Mutations in a minibinder against a bacterial diamine N-acetyltransferase

Target, bacterial diamine N-acetyltransferase: MTILETERLTLRKLSVDDAPFMLDLLNQPSFIQFIGDRGVRTLDDARDFIAKRYIPAYERLGFGIYLTSLKEDQTPIGICGLVKRDGLDDVDVGYAYLPKYWSKGYASESVSAVLAYARDELGIHRILGITTPDNTGSIRVLEKAGLKFERMVTLPGEEADLKLFAMDV

Starting minibinder: METPRERFERVARELLQPATTEAEAREQLRLIDEFAKEIGEELDRQGGLGIFNTEESRKLMLAMHERYKELEKKLQ

Computed backbone of the complex, before any changes:
Amino acid sequence: MTILETERLTLRKLSVDDAPFMLDLLNQPSFIQFIGDRGVRTLDDARDFIAKRYIPAYERLGFGIYLTSLKEDQTPIGICGLVKRDGLDDVDVGYAYLPKYWSKGYASESVSAVLAYARDELGIHRILGITTPDNTGSIRVLEKAGLKFERMVTLPGEEADLKLFAMDV
Amino acid sequence: METPRERFERVARELLQPATTEAEAREQLRLIDEFAKEIGEELDRQGGLGIFNTEESRKLMLAMHERYKELEKKLQ
Repeated sequence: MTILETERLTLRKLSVDDAPFMLDLLNQPSFIQFIGDRGVRTLDDARDFIAKRYIPAYERLGFGIYLTSLKEDQTPIGICGLVKRDGLDDVDVGYAYLPKYWSKGYASESVSAVLAYARDELGIHRILGITTPDNTGSIRVLEKAGLKFERMVTLPGEEADLKLFAMDV
Repeated sequence: METPRERFERVARELLQPATTEAEAREQLRLIDEFAKEIGEELDRQGGLGIFNTEESRKLMLAMHERYKELEKKLQ
């Protein structure tokens, strides 16, 4: 069931049937490097990961991370949505895409749509974006979607500052 | 006192020591998998962005992932 659409994309809740795609995404070198290795090795691991880490948020919070697919043929290309983190008062937008779909504007397109959805459907009027200072790709995506750098932040249990971007919507 | 990042980097470097026997390689595979799951649970507690945020830590994370895949293929 589609949560929202953009010019080129559909976003929907993840289900455990998305495990083959998620196994591929979670094991991309870029995902490992910038988001981390979750130890998801098999399809059963991916099913468990979806069921335990992503699906519960939809009911508990009314939002979460969604599967992003091309509207034209429903090919899954990434994930995008909202995250509530310990240590931050506001939700933040998160996304990850398979490398073959980078530099085509998809990430900014989905982030912009998630921001509008948060405002219009969820009543959320301030949204953050958090990234490492050297993640120039993520910075470009956030800026293109309209988020502006606000301050450095150190999350609980971390030693290095992250860049915090924000948008009042 | 050793910080969480310093611990991560130390353990990762230990786990990446070359294995010289099949038994050592199987143990390396098991330990890397256990450590990745430990770190993954911590990252999930932090909401998904707690990879310790240095170039060295990110390189070590990737190296352990690649070693795991290499060993998995060789030991099947």

All structures and effects on binding described here are computed, and none is measured.

Round 1 applies E41I/D44A to helix 2 of the starting design, the first parent. Glu41 has no steady contact, while Asp44 forms salt bridges with target Arg38 and Arg53. After these mutations, the binder is predicted to hold the target far more loosely. The variant cannot be placed reliably and is dropped. Removing the acid between the arginines is a likely cause, though Ile41 may contribute.

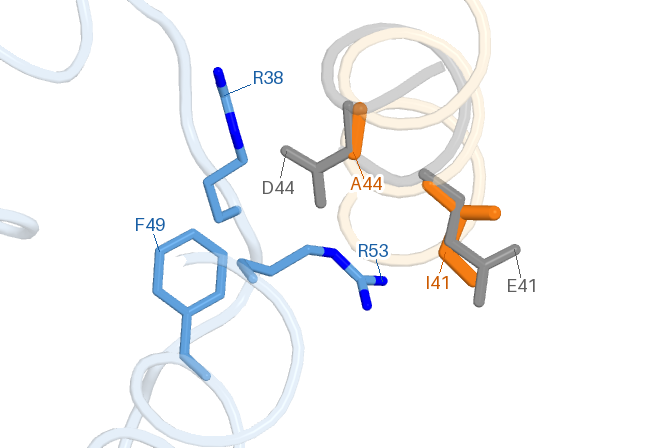
D44A/E41I on the parent's pose near target Arg38 and Arg53, with old side chains gray, new ones orange and target residues blue. Throughout, dashed lines are the polar contacts of just the one model drawn; the description keeps to bonds found in a majority of the models.

Round 2 tests N53L/M61F/M64L. Loop residue Asn53 meets target Thr132, Glu158 and Leu162; in helix 3, Met61 lies against target Ile32 and Asp37, and Met64 has no lasting contact. The model leaves the interface about as strong, and the parent stays. Leu53 only grazes the target while Phe61 adds target Gly36, so losses and gains may cancel.

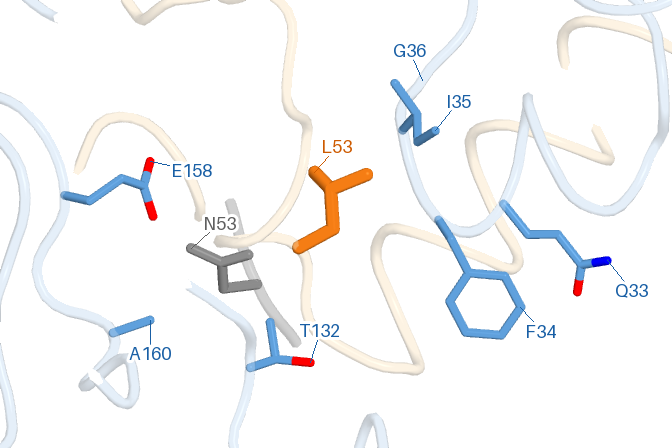
N53L near target Gln33, Gly36, Thr132 and Glu158.

Round 3 introduces T3H/K37Y/L43E. Thr3, near the N-terminus, hydrogen-bonds to target Glu159, and helix 2 residues Lys37 and Leu43 rest on target Gly39 and Arg38, respectively. With these in place, predicted binding is much weaker, and the variant is discarded. No dependable pose emerges to show which mutation is responsible.

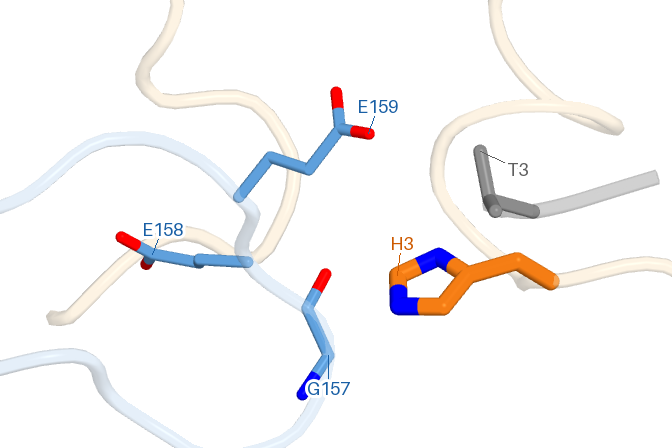
T3H near target Gly157, Glu158 and Glu159.

Round 4 makes P4A/L49V. Pro4 in helix 1 brushes target Gly157 and Glu159, and loop residue Leu49 sits against target Arg85 and Ile130. When the pair is applied, binding should persist essentially unchanged, so the parent is retained. The shorter Val49 keeps Arg85 but loses Ile130, apparently at little cost in this parent.

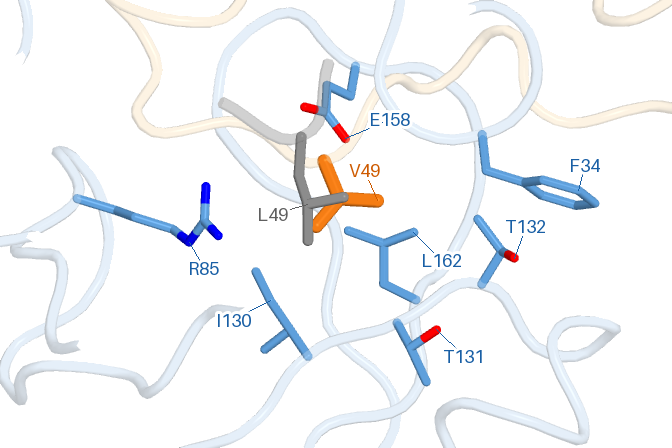
L49V near target Arg85 and Ile130.

Round 5 tests F52I, at a loop position with no stable target contact. In silico, it should raise affinity, and the variant becomes the parent. Ile52 nestles against target Phe34 and Ile35, suggesting that a compact, branched side chain fits this hydrophobic patch better than a ring.

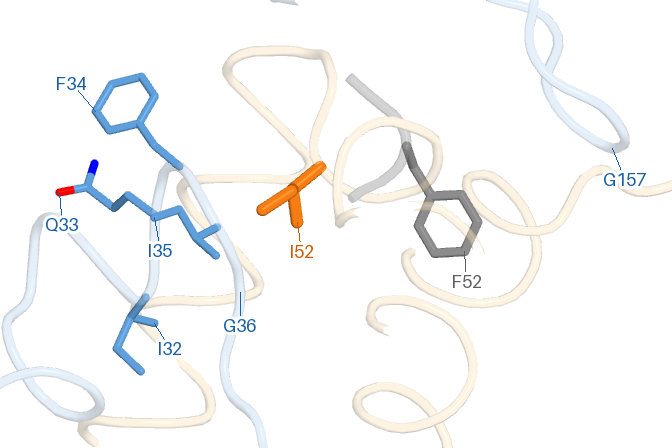
F52I near target Phe34 and Ile35.

Round 6 combines A36M/Q46A/N53A. In helix 2, Ala36 skims the target around Asp37 and Gln46 lightly touches target Arg85 and Glu158; Asn53 now rests on target Ala160. Following these mutations, the binder is expected to bind more strongly, and all are carried forward. Met36 meets target Asp37, and Ala46 forms a backbone hydrogen bond with target Asp86. Binder Leu49 gains target Ile65 and a backbone hydrogen bond to target Arg38. Smaller side chains at 46 and 53 may let the loop settle, but no mutation is isolated.

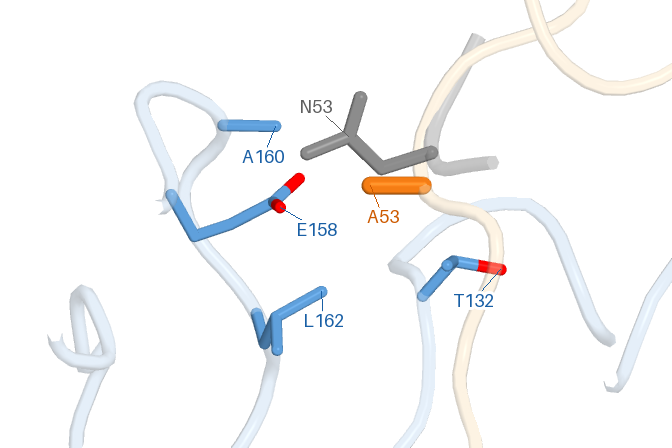
N53A near target Thr132, Glu158, Ala160 and Leu162.

Round 7 applies P4Q/E6A/A46K. Pro4 grazes target Gly157, Glu6 in helix 1 lies near the like-charged target Glu159, and Ala46 holds its backbone bond to target Asp86. The variant is predicted to grip more loosely and is set aside. Lys46 reaches target Leu88 and Leu155 instead, the pose shifts, and binder Leu49 loses its new contacts. These losses may outweigh any relief from charge repulsion.

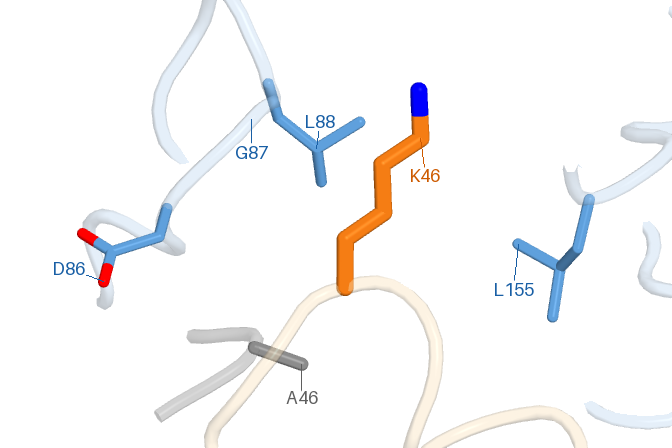
A46K near target Asp86, Leu88 and Leu155, with the parent laid onto the new pose.

Round 8 makes L49E/G50S in the loop. Leu49 lies against target Ile65, Gly94 and Tyr95, while Gly50 brushes target Phe34, Ile35 and Arg38. The model says the pair weakens the interface, and the parent stands. In a shifted pose, Glu49 pairs with target Arg85 and Ser50 touches target Glu158. The salt bridge probably fails to repay the lost nonpolar packing, and serine may also restrict the loop.

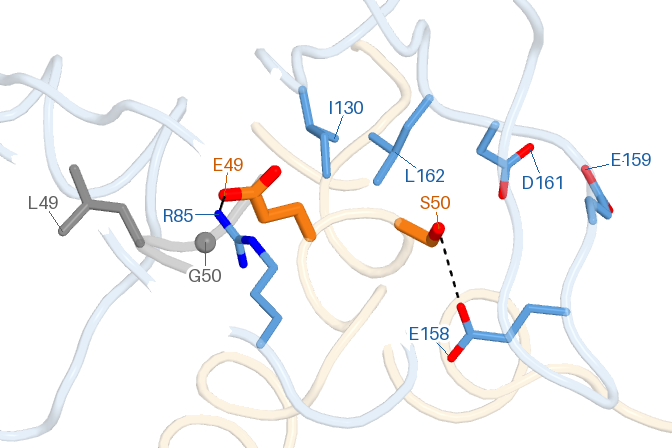
L49E/G50S near target Arg85 and Glu158, with the parent laid onto the new pose.

Round 9 tests R58K in helix 3, where Arg58 lies on target Gln33 and Phe34 and forms a salt bridge with target Asp134. With lysine here, predicted binding is looser, so arginine stays. Lys58 keeps those contacts and adds a hydrogen bond to target Thr132, so local contacts do not explain the result. The pose does shift, taking binder Thr3 and Arg5 off target Glu159.

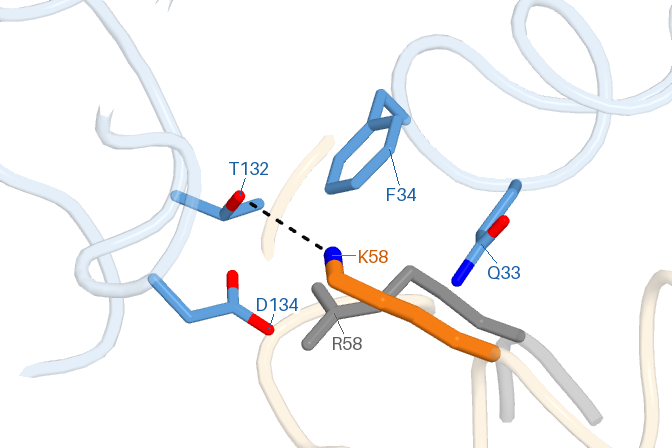
R58K near target Gln33, Phe34, Thr132 and Asp134.

Round 10 introduces R45F/G48S/I51V. Arg45 in helix 2 and Gly48 in the loop lightly touch target Asp86 and Val83 to Arg85, respectively, while Ile51 rests on target Ile130 and Leu162. When these are applied, binding should weaken sharply, and none is kept. Val51 retains its partners, but the backbone bonds from binder Ala46 and Leu49 disappear. Replacing the flexible glycine may distort the loop, although it is not tested alone.

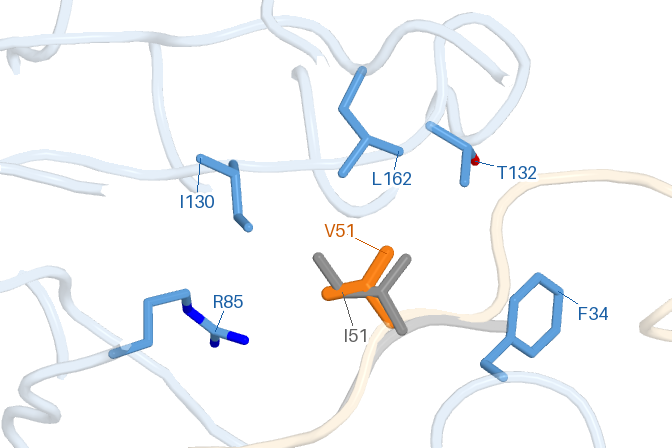
I51V near target Ile130 and Leu162.

Round 11 combines K37R/A46N/I52M. Lys37 touches target Gly39, Ala46 bonds to target Asp86, and Ile52 covers target Gln33 to Gly36, with a backbone hydrogen bond to Phe34. In silico, the combination should lower affinity, and it is dropped. Arg37 gains a salt bridge with target Asp45 but approaches the like-charged target Arg41. Asn46 and Met52 both lack their predecessors' backbone bonds, a plausible source of the decline.

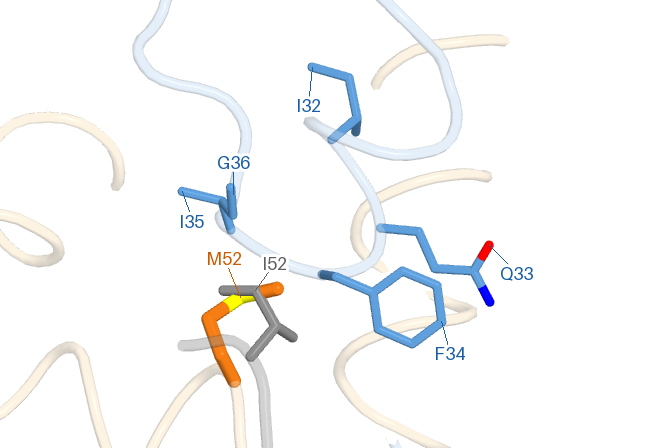
I52M near target Ile32 to Gly36.

Round 12 tests M61F alone, where Met61 spans target Ile32, Gly36 and Asp37. Following this mutation, the binder is expected to bind far more weakly, and methionine stays. Phe61 loses Ile32 and the pose shifts. Since round 2 tolerates phenylalanine, the ring's fit appears to depend on the surrounding sequence.

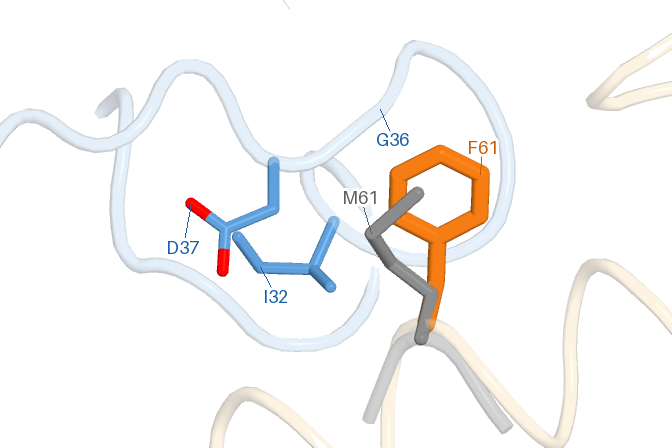
M61F near target Ile32, Gly36 and Asp37.

Round 13 applies M36A/H65F. Met36 rests on target Asp37, and His65 in helix 3 lies against target Asn27 and Ile32 while hydrogen-bonding to Asp37. After these mutations, the binder is predicted to hold on more tightly, and it becomes the parent. Ala36 still reaches Asp37, and binder Lys37 gains a hydrogen bond to the backbone of target Gly39. Phe65 keeps Asn27 and Ile32 without the hydrogen bond; a nonpolar ring may suit that surface, though Ala36 could share the credit.

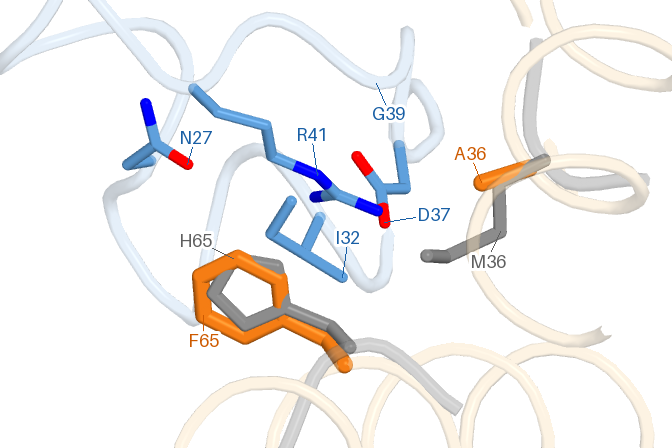
H65F/M36A near target Asn27, Ile32 and Asp37.

Round 14 makes I52M/F65H, replacing the binder residues on target Gln33 to Gly36 and on target Asn27 and Ile32. The model indicates a weaker interface, and the parent is retained. His65 keeps the same neighbors, but the pose shifts and Met52 again lacks the backbone bond to target Phe34. As in round 11, isoleucine may hold the loop in shape better.

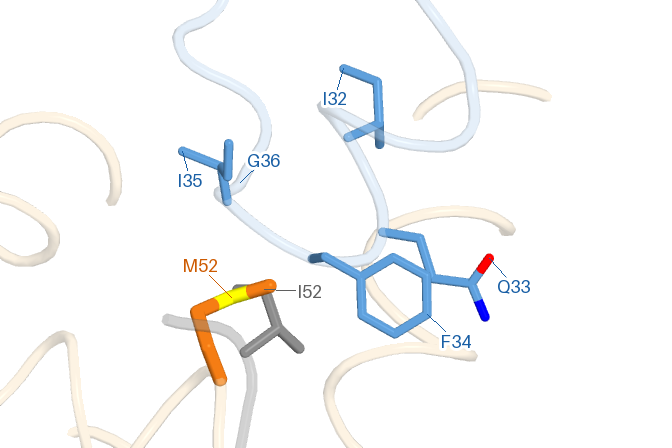
I52M near target Ile32 to Gly36.

Round 15 introduces A53M/R58K/M61I. Ala53 grazes target Glu158, Ala160 and Leu162, Arg58 pairs with target Asp134, and Met61 contacts target Ile32 and Asp37. With these in place, predicted binding is much looser, and the variant is discarded. Met53 packs more closely and Ile61 keeps its partners, but Lys58 loses the salt bridge. This is consistent with the preference for arginine in round 9, although the other mutations may contribute.

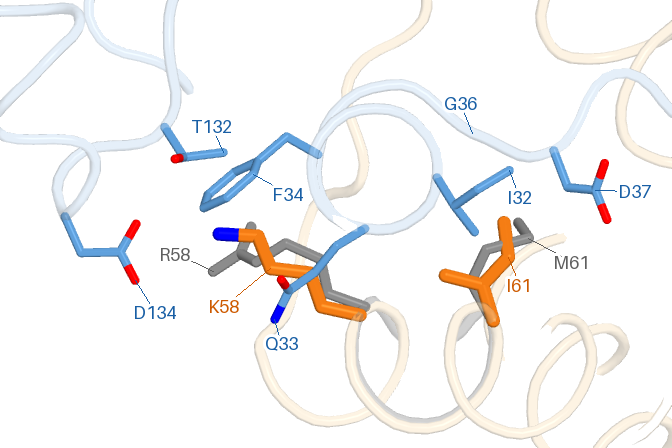
R58K/M61I near target Ile32, Phe34, Asp37 and Asp134.

Round 16 tests D44E/A46R. Asp44 bridges target Arg38 and Arg53, and Ala46 bonds to the backbone of target Asp86. When the pair is applied, binding should weaken greatly, so the parent stays. In a shifted pose, Glu44 keeps a salt bridge only to Arg38, and Arg46 loses the backbone bond. Both side chains may be too long for their sites.

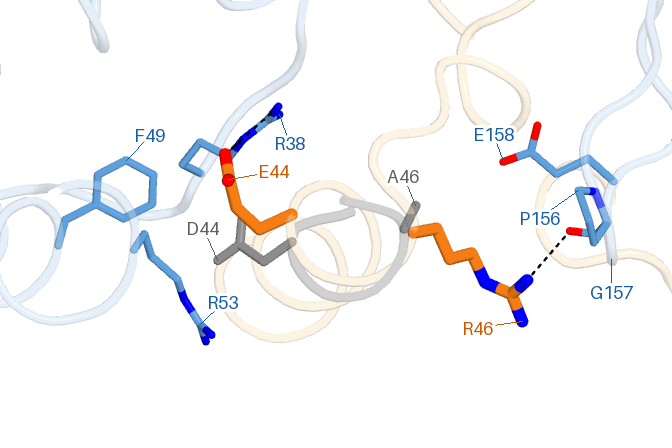
D44E/A46R near target Arg38, Phe49 and Arg53.

The best design comes from round 13. It carries Q46A/F52I/N53A/H65F, has a confidently modelled interface, and is predicted to bind far better than the start.

Final minibinder: METPRERFERVARELLQPATTEAEAREQLRLIDEFAKEIGEELDRAGGLGIIATEESRKLMLAMFERYKELEKKLQ

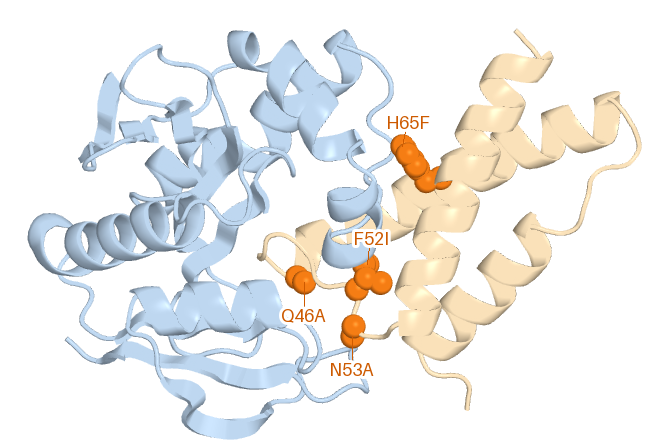
The final complex, with the target pale blue, the binder pale orange and side chains that differ from the start as orange spheres.

The predictions favor a binder that presents a hydrophobic loop between charged anchors. In the loop, Leu49 meets target Ile65 and Tyr95, Ile51 meets target Ile130 and Leu162, and Ile52, the only gain isolated by a single mutation, covers target Phe34 and Ile35. The anchors are a short acid at binder position 44 for target Arg38 and Arg53, and arginine at 58 for target Asp134, supported by binder Thr3 and Arg5 on target Glu159. Nonpolar Met61 and Phe65 suit the surface around target Ile32, and alanine at 46 and 53 accompanies the better designs.

Lysine at 58 and, in the improved background, phenylalanine at 61 are each disfavored on their own. On evidence from combined mutations only, the predictions also argue against replacing Asp44, Gly48 or Gly50, larger residues at 46, a charge at 49 and methionine at 52.